The target is the periplasmic component of a mercuric transport protein from Candidatus Heimdallarchaeota archaeon LC_3, possibly a single domain of it. The binder is an antibody Fv, numbered sequentially along each chain.

Target sequence: MLNKKISKFSIFGMNCGNCVRNIRNSLTKIKGIDRVSINFFKKEAEIIFDPKFIQISTITEVINSLGYKGQEIATFELNQ

Starting design: VH: QVQLVQSGPEVKKPGTSMKISCKASGFSLTNRVIQWVRQARGQRLEWIGWIRVDNGNTNYAQKFQERVTITRDMSTSTAYMELSSLRSEDTAVYYCAASSGLNWGMEYWGQGTLVTVSS VL: DIQMTQSPSSLSASVGDRVTITCRASQSVQLQLNWYQQKPGRAPKLLIYAADDLQSGVPSRFSGSGSGTDFTLTISSLQPEDFATYYCQQTRSEPYTFGQGTKLEIK

Backbone model:
């Protein structure tokens, strides 16, 4: 089991159900992202990823490239 | 023109090592991963390992872990794969390929290097 | 290791036919699934990455679909240059394994 991280992001501009599906699918296609859980009501995403393959700044850039505004709220180590 | 150019074919004896070069031309290896695969005659492609060009980090298939070394030289835009303790079953065409850091589909491929291992 | 099984292993088809090739993973690879075309004596060529994204320069008659364990490559109207062997590959978990290939031959 490698050292993975779990990050919570706020996502501004996520105003419809299709937004949730689009963000989840686009992030899940990226190498190193293991799971994407989106809470539409809180406008938040919880992302499990492997920092060997991808970094928080890149995840943020991807969210922004989809037309939203993502901001990392908190990040923790997942594996011990 | 965008391409990966590999070193030429090699004929090797069992127990020796081989080292293949893979030079990028017409594009930057910055933010890229170089992956190595091989294909024996009539067989499926077999993944060997990768190198992240920017930091030199590598990972190898367990099958090759004890015998393979993948390196790069950023000043010449060249990656290398060395396989030691060669056996006849290592006879194959070896390919390098470049992937983006975001998706790991192998976008650009070298022309292949035939390595023949025989007594 | 994740086993990748393609179906069929070979098929014969005519120019203009619609062709489908399937790929099954032994466990979920989510969307981390690529398709390649390979002609004899040549390096493979990437057609589809991330299950359904068309690689730049690949004709739009090629498409991919699926997620999880079951994936499909479709050629909507077969052209003479499409006779080749097709491989799927997963990039979810190392080693990044390939299917056994599907040989597409002219009828």
């Amino acid at each position: 089991m490698l050292n993975k991280k779990i990050s919570k992001f706020s996502i501004f501009g996520m105003n419809c159900g299709n937004c949730v599906r689009n963000i989840r699918n686009s992030l899940t296609k990226i190498k190193g992202i293991d799971r994407v859980s989106i809470n539409f009501f809180k406008k938040e995403a919880e992302i499990i990823f492997d920092p060997k393959f991808i970094q928080i700044s890149t995840i943020t850039e991807v969210i922004n490239s989809l037309g939203y505004k993502g901001q990392e709220i908190a990040t923790f180590e997942l594996n011990q | 023109q965008v391409q990966l150019v590999q070193s030429g074919p090699e004929v090797k004896k069992p127990g020796t090592s081989m080292k293949i070069s893979c030079k990028a031309s017409g594009f930057s290896l910055t933010n890229r991963v170089i992956q190595w695969v091989r294909q024996a005659r009539g067989q499926r492609l077999e993944w060997i390992g990768w190198i992240r060009v920017d930091n030199g980090n590598t990972n190898y298939a367990q099958k090759f872990q004890e015998r393979v070394t993948i390196t790069r030289d950023m000043s010449t835009s060249t990656a290398y794969m060395e396989l030691s303790s060669l056996r006849s079953e290592d006879t194959a065409v070896y390919y390098c390929a470049a992937s983006s850091g975001l998706n790991w589909g192998m976008e650009y491929w070298g022309q292949g290097t035939l390595v023949t291992v025989s007594s | 290791d994740i086993q990748m099984t393609q179906s069929p292993s070979s098929l014969s088809a005519s120019v203009g036919d619609r062709v489908t090739i399937t790929c099954r993973a032994s466990q979920s690879v989510q969307l981390q699934l690529n398709w390649y075309q390979q002609k004899p004596g040549r390096a493979p060529k990437l057609l589809i990455y991330a299950a359904d994204d068309l690689q730049s320069g690949v004709p739009s008659r090629f498409s991919g679909s699926g997620s999880g364990t079951d994936f499909t490559l479709t050629i909507s109207s077969l052209q003479p240059e499409d006779f080749a062997t097709y491989y799927c590959q997963q990039t979810r978990s190392e080693p990044y394994t390939f299917g056994q290939g599907t040989k597409l031959e002219i009828k």

The site runs from a target helix carrying T28 and K29, through a loop containing K31, to D34 on a strand, and includes another loop bearing K52 and F53. The light chain meets the stretch from T28 to D34, while the heavy chain covers K52 and F53 and also reaches K31. All structures and outcomes here come from computational modelling of the interface, not from measurement. The starting design is the initial baseline.

The first variant is heavy L102I + light D53L. Heavy L102, in CDR-H3, makes a backbone-to-backbone hydrogen bond with target K31, and light D53, in CDR-L2, forms a salt bridge with target K29. Predicted affinity is far lower, and the complex cannot be modelled reliably. Leucine cannot replace the aspartate's charge, and isoleucine's branching near the backbone may disturb CDR-H3, but either explanation is conjecture.

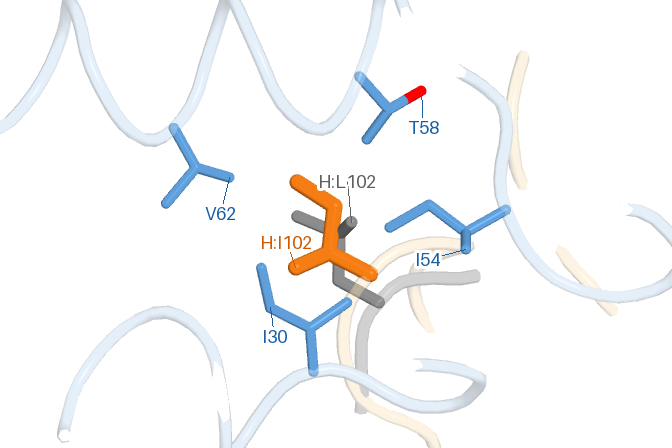
Heavy L102I near target I30, I54, T58 and V62, with the old side chain gray, the new one orange and target residues blue. Each close-up shows one of several predicted models, with close polar atoms joined by dashes; a bond that most other predictions lack is treated as absent in the text.

Heavy N59T + light D53Y + light R92K alters a residue that grazes target K52 and the salt-bridge partners of target K29 and D34, respectively. The variant scores far below the baseline, with no dependable binding arrangement. Lysine preserves the charge at light 92, whereas tyrosine removes it at light 53, making the loss of that acid a plausible cause.

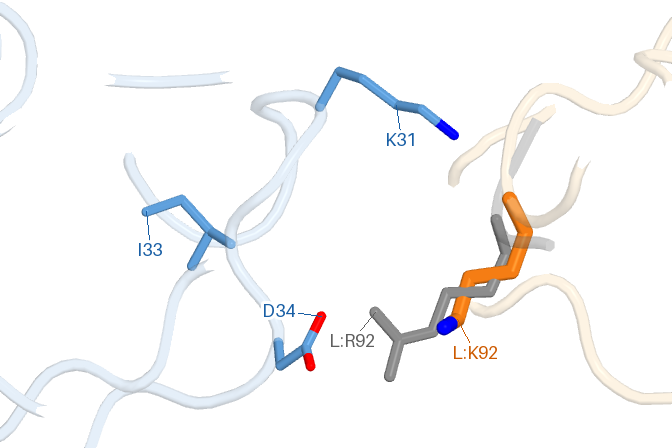
Light R92K beside target K31, I33 and D34.

In heavy N59D + light D52I, the asparagine has only a glancing contact with target K52, while the aspartate forms a salt bridge with target K29. The result is a poorer predicted binder. Heavy D59 gains a salt bridge to target K52, but light I52 hardly reaches K29, and light Q32 loses its hydrogen bond to the K29 backbone. The new charge pair apparently does not make up for the weakened hold on the helix.

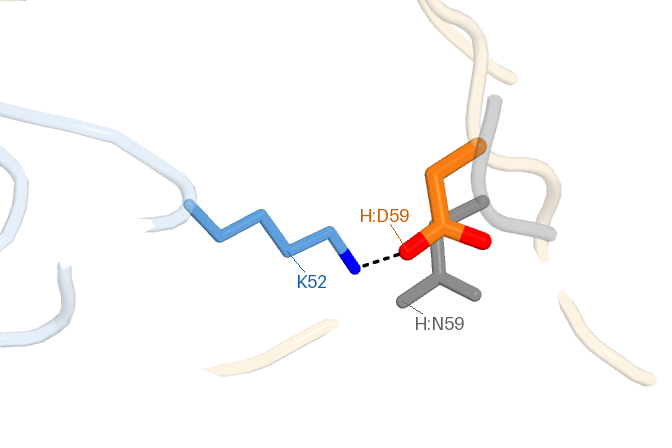
Heavy N59D next to target K52.

Heavy N57L + heavy G101K replaces a CDR-H2 asparagine with no steady target contact and a CDR-H3 glycine that brushes target F53. Predicted affinity is higher, and this variant becomes the baseline. Heavy L57 now packs against target K52, while heavy K101 only skims target K31 and F53. Leucine suits the hydrocarbon stem of a lysine, so that packing is the likelier source of the gain, although the substitutions are not separated.

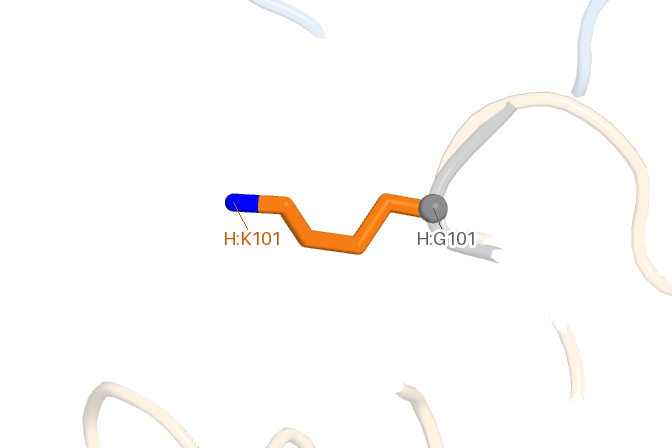
Heavy G101K, with no target residue close enough to be drawn.

Light L31I + light D52Q changes a CDR-L1 leucine resting on target T28 and K29, along with an aspartate paired with K29. It underperforms in silico by a wide margin. Light I31 retains only K29, and light Q52 makes no steady contact. Light D53 gains packing on K29, but light Q30 leaves T28, light Q32 loses its bond to the K29 backbone and heavy L57 leaves target K52. Light R92 also approaches the like-charged target K4. Losing the acid may loosen the whole arrangement.

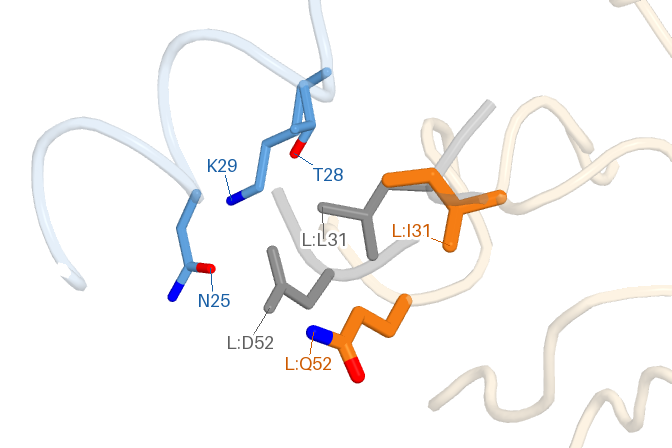
Light L31I + light D52Q with target N25, T28 and K29.

Next comes heavy L29I + light Q32K. The leucine, in CDR-H1, has no steady target contact, and the glutamine hydrogen-bonds to the backbone of target T28 and K29. The pair is predicted to boost binding and is carried forward. Heavy I29 stays off the interface, while light K32 bonds to the backbone of target T28 and I33. Light L31 gains packing on target N25, though light R92 loses its salt bridge with target D34. Lysine's positive tip plausibly suits the backbone carbonyls where the helix ends.

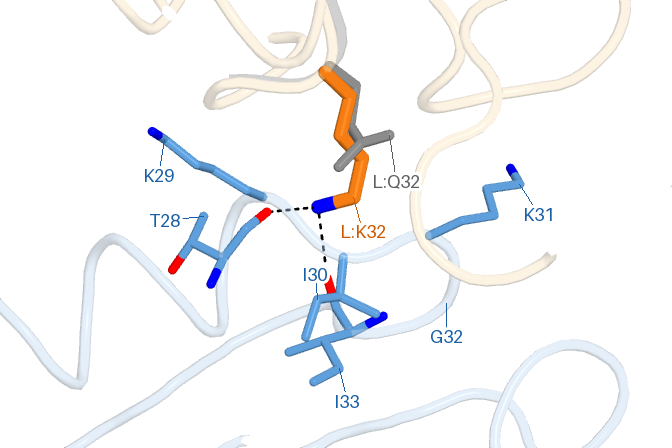
Light Q32K beside the target stretch from T28 to I33.

Heavy R52M + heavy M106L + light Q30N involves an arginine bonded to the backbone of target K52 and F53, a methionine without steady contact, and a glutamine that packs on target T28 and bonds to the D34 backbone. Predicted affinity is essentially unchanged, so the baseline stays. Heavy M52 packs on F53, heavy L106 remains out of contact, and light N30 preserves the glutamine's interactions. Nonpolar packing seems able to stand in for the arginine's hydrogen bonds.

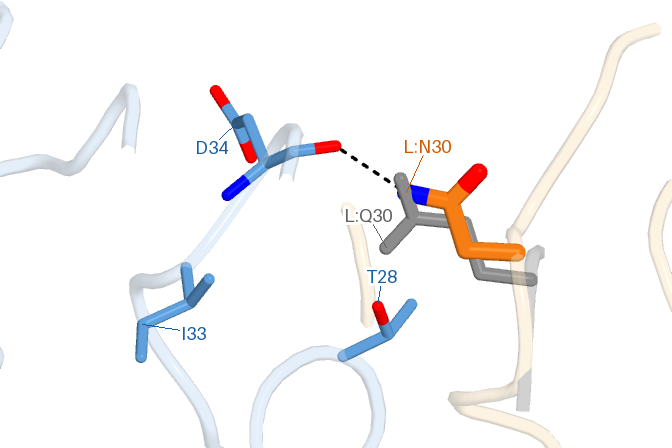
Light Q30N with target T28, I33 and D34.

Heavy R52F + light K32Q replaces the same arginine and the lysine bonded to the backbone of target T28 and I33. It scores level with the baseline and is not kept. Heavy F52 packs on target K52 and F53, light Q32 bonds to the T28 and K29 backbone, and light R92 trades a hydrogen bond with target K31 for one with I33. Both substitutions may be neutral, or aromatic packing may offset the loss of the lysine.

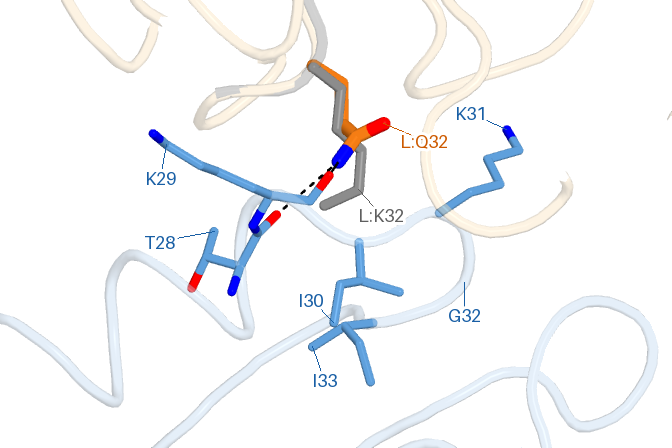
Light K32Q against target residues T28 through I33.

Light K32Y + light D53W puts aromatic rings in place of that backbone-binding lysine and an aspartate paired with target K29. The variant is a much poorer predicted binder, and its position on the target is uncertain. Bulky rings could crowd the end of the helix while removing the charges that suit it.

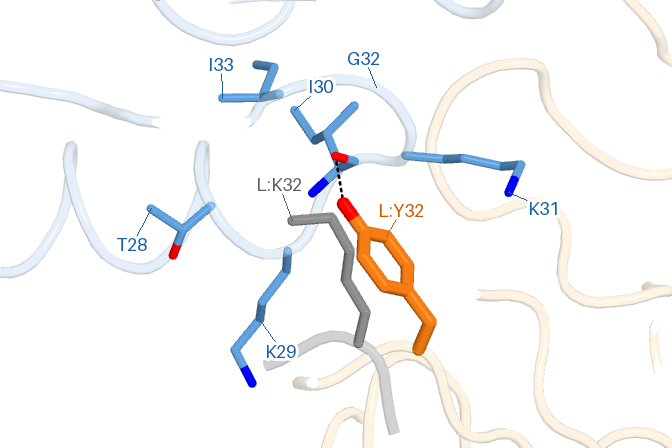
Light K32Y alongside target residues T28 through I33.

In heavy L57Y + light D53Q + light T91W, the leucine packs on target K52, the aspartate pairs with target K29, and the CDR-L3 threonine bonds through its backbone to target K31. Predicted affinity is sharply lower. Heavy Y57 and light Q53 scarcely reach their lysines. Light W91 keeps the backbone bond and packs on target I30 and K31, but light R92 loses its bond to K31 and light Y96 its packing there. Tryptophan may displace its neighbours, and even a polar amide appears to be no substitute for the acid.

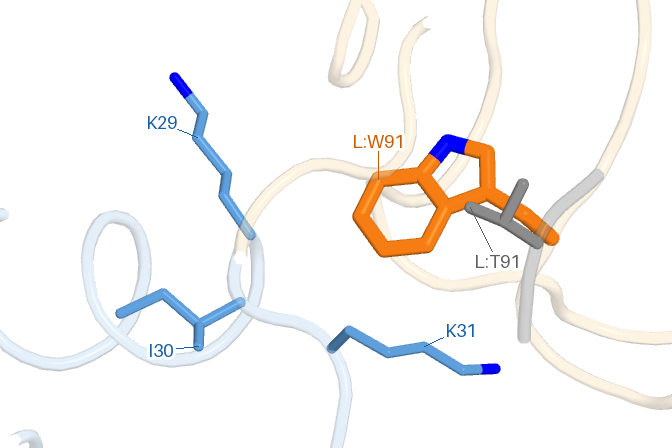
Light T91W near target K29, I30 and K31.

Heavy R52D + heavy L102R + light Y96W changes the arginine bonded to the target K52 and F53 backbone, the leucine whose backbone binds target K31, and a tyrosine that both packs on and hydrogen-bonds to K31. It scores far below the baseline and yields no trustworthy model of the complex. Arginine may fit poorly beside target I30 and I54, and tryptophan lacks tyrosine's hydroxyl, but the cause cannot be assigned.

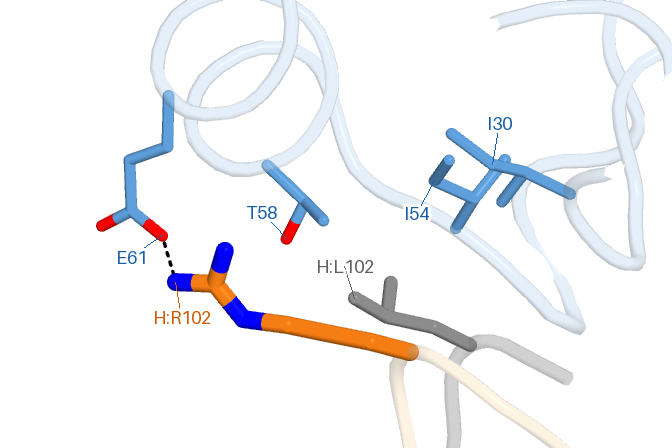
Heavy L102R among target I30, I54, T58 and E61.

Heavy L57N + light K32Q restores the starting residues at positions that pack on target K52 and bond to the T28 and I33 backbone. This is predicted to diminish binding. Heavy N57 has no steady contact, and light Q32 returns to the T28 and K29 backbone. Light R92 regains its salt bridge with target D34 but loses its bond to K31. Since heavy I29 and K101 remain, the leucine, the lysine or both probably contributed to the earlier gains.

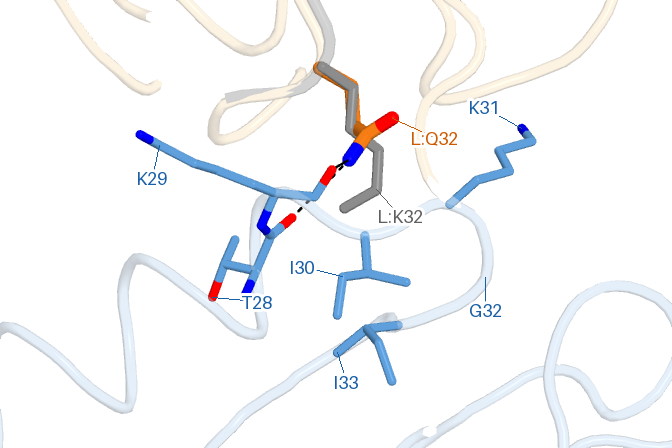
Light K32Q by the target segment from T28 to I33.

Heavy R52M + heavy S100N + light T91I replaces the arginine on the target K52 and F53 backbone, a serine with no steady contact, and the threonine whose backbone binds target K31. It outperforms the baseline in silico and takes its place. Heavy M52 packs on F53, heavy N100 stays out of contact, and light I91 adds packing on K31 to the backbone bond. Light L31 loses target T28, and light R92 its bond to K31. Because heavy R52M appeared earlier in a neutral variant, isoleucine against the lysine stem is the likelier contributor, though it is not isolated.

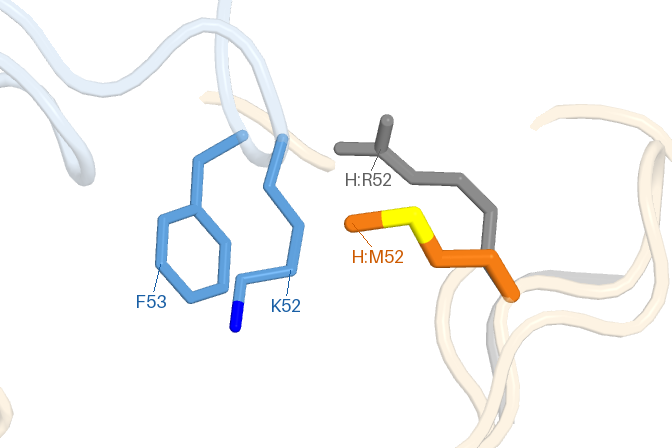
Heavy R52M beside target K52 and F53.

Heavy M52A + heavy L102W shrinks the residue packed on target F53 and enlarges the one whose backbone binds target K31. Predicted affinity is much lower. Heavy A52 makes no steady contact. Heavy W102 keeps the backbone bond and reaches target T58, but light I91 no longer packs on K31. Alanine is probably too short, and the large ring may shift the loops around K31.

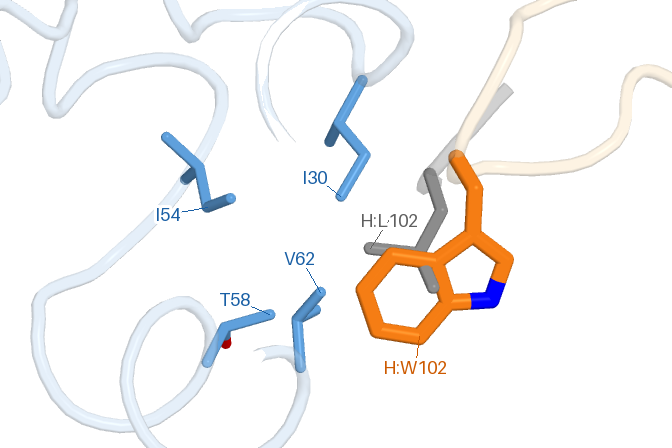
Heavy L102W among target I30, I54, T58 and V62.

Heavy L57E + heavy L102Y + light K32Q alters the packing on target K52, the residue bonded to the K31 backbone, and the lysine bridging the T28 and I33 backbone. The variant underperforms badly in silico. Heavy E57 hardly meets K52 despite its opposite charge. Heavy Y102 keeps its backbone bond, packs on target T58 and hydrogen-bonds to target E61. Light Q32 holds only T28, while light Q30 and I91 lose their packing on T28 and K31. The new peripheral contacts seem to come at the expense of the central fit.

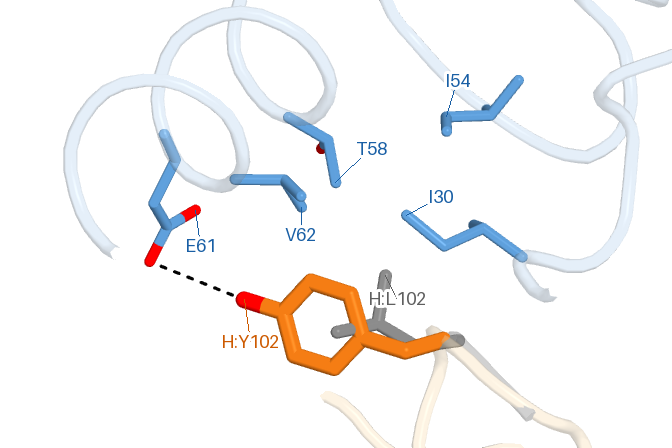
Heavy L102Y with target I30, I54, T58, E61 and V62.

The best design overall is the baseline established by heavy R52M + heavy S100N + light T91I, which also carries heavy L29I, N57L and G101K and light Q32K. Its predicted affinity is far higher than that of the start. The interface is modelled with confidence and includes the salt bridge between light R92 and target D34.

Final design: VH: QVQLVQSGPEVKKPGTSMKISCKASGFSITNRVIQWVRQARGQRLEWIGWIMVDNGLTNYAQKFQERVTITRDMSTSTAYMELSSLRSEDTAVYYCAASNKLNWGMEYWGQGTLVTVSS VL: DIQMTQSPSSLSASVGDRVTITCRASQSVQLKLNWYQQKPGRAPKLLIYAADDLQSGVPSRFSGSGSGTDFTLTISSLQPEDFATYYCQQIRSEPYTFGQGTKLEIK

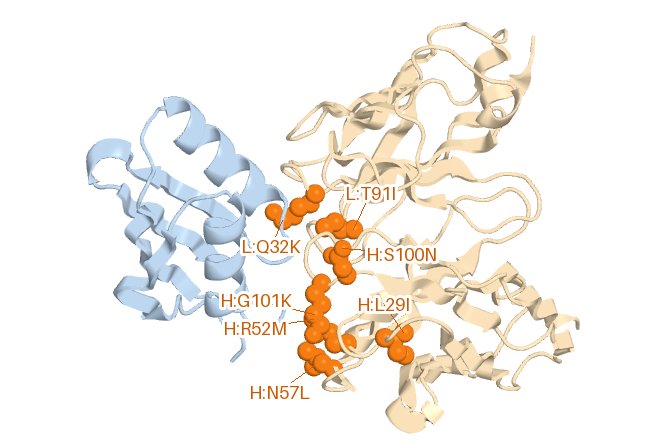
The whole final complex, with the target pale blue, the binder pale orange and side chains that differ from the start as orange spheres.

The predictions favor a binder that treats each target lysine differently. K29 wants charge, supplied by aspartates at light 52 and 53. Every variant replacing either scores lower, although always alongside other substitutions. K31 wants to be enclosed by heavy W104, light Y96 and a moderately sized nonpolar residue such as light I91, with hydrogen bonds from light Y96 and the backbones of light 91 and heavy 102. Target K52 and F53 favor nonpolar packing from heavy W50, leucine at heavy 57 and a substantial side chain such as methionine at heavy 52. The backbone at target T28 and I33 suits lysine at light 32, though glutamine can be tolerated.

The models argue against giving up a K29 salt bridge for one with target K52, shortening heavy 52 to alanine, or adding bulky aromatics at light 32, 53 or 91. Heavy 102 is best left as leucine, since variants with isoleucine, arginine, tryptophan or tyrosine there are all much poorer predicted binders, even when they gain contacts.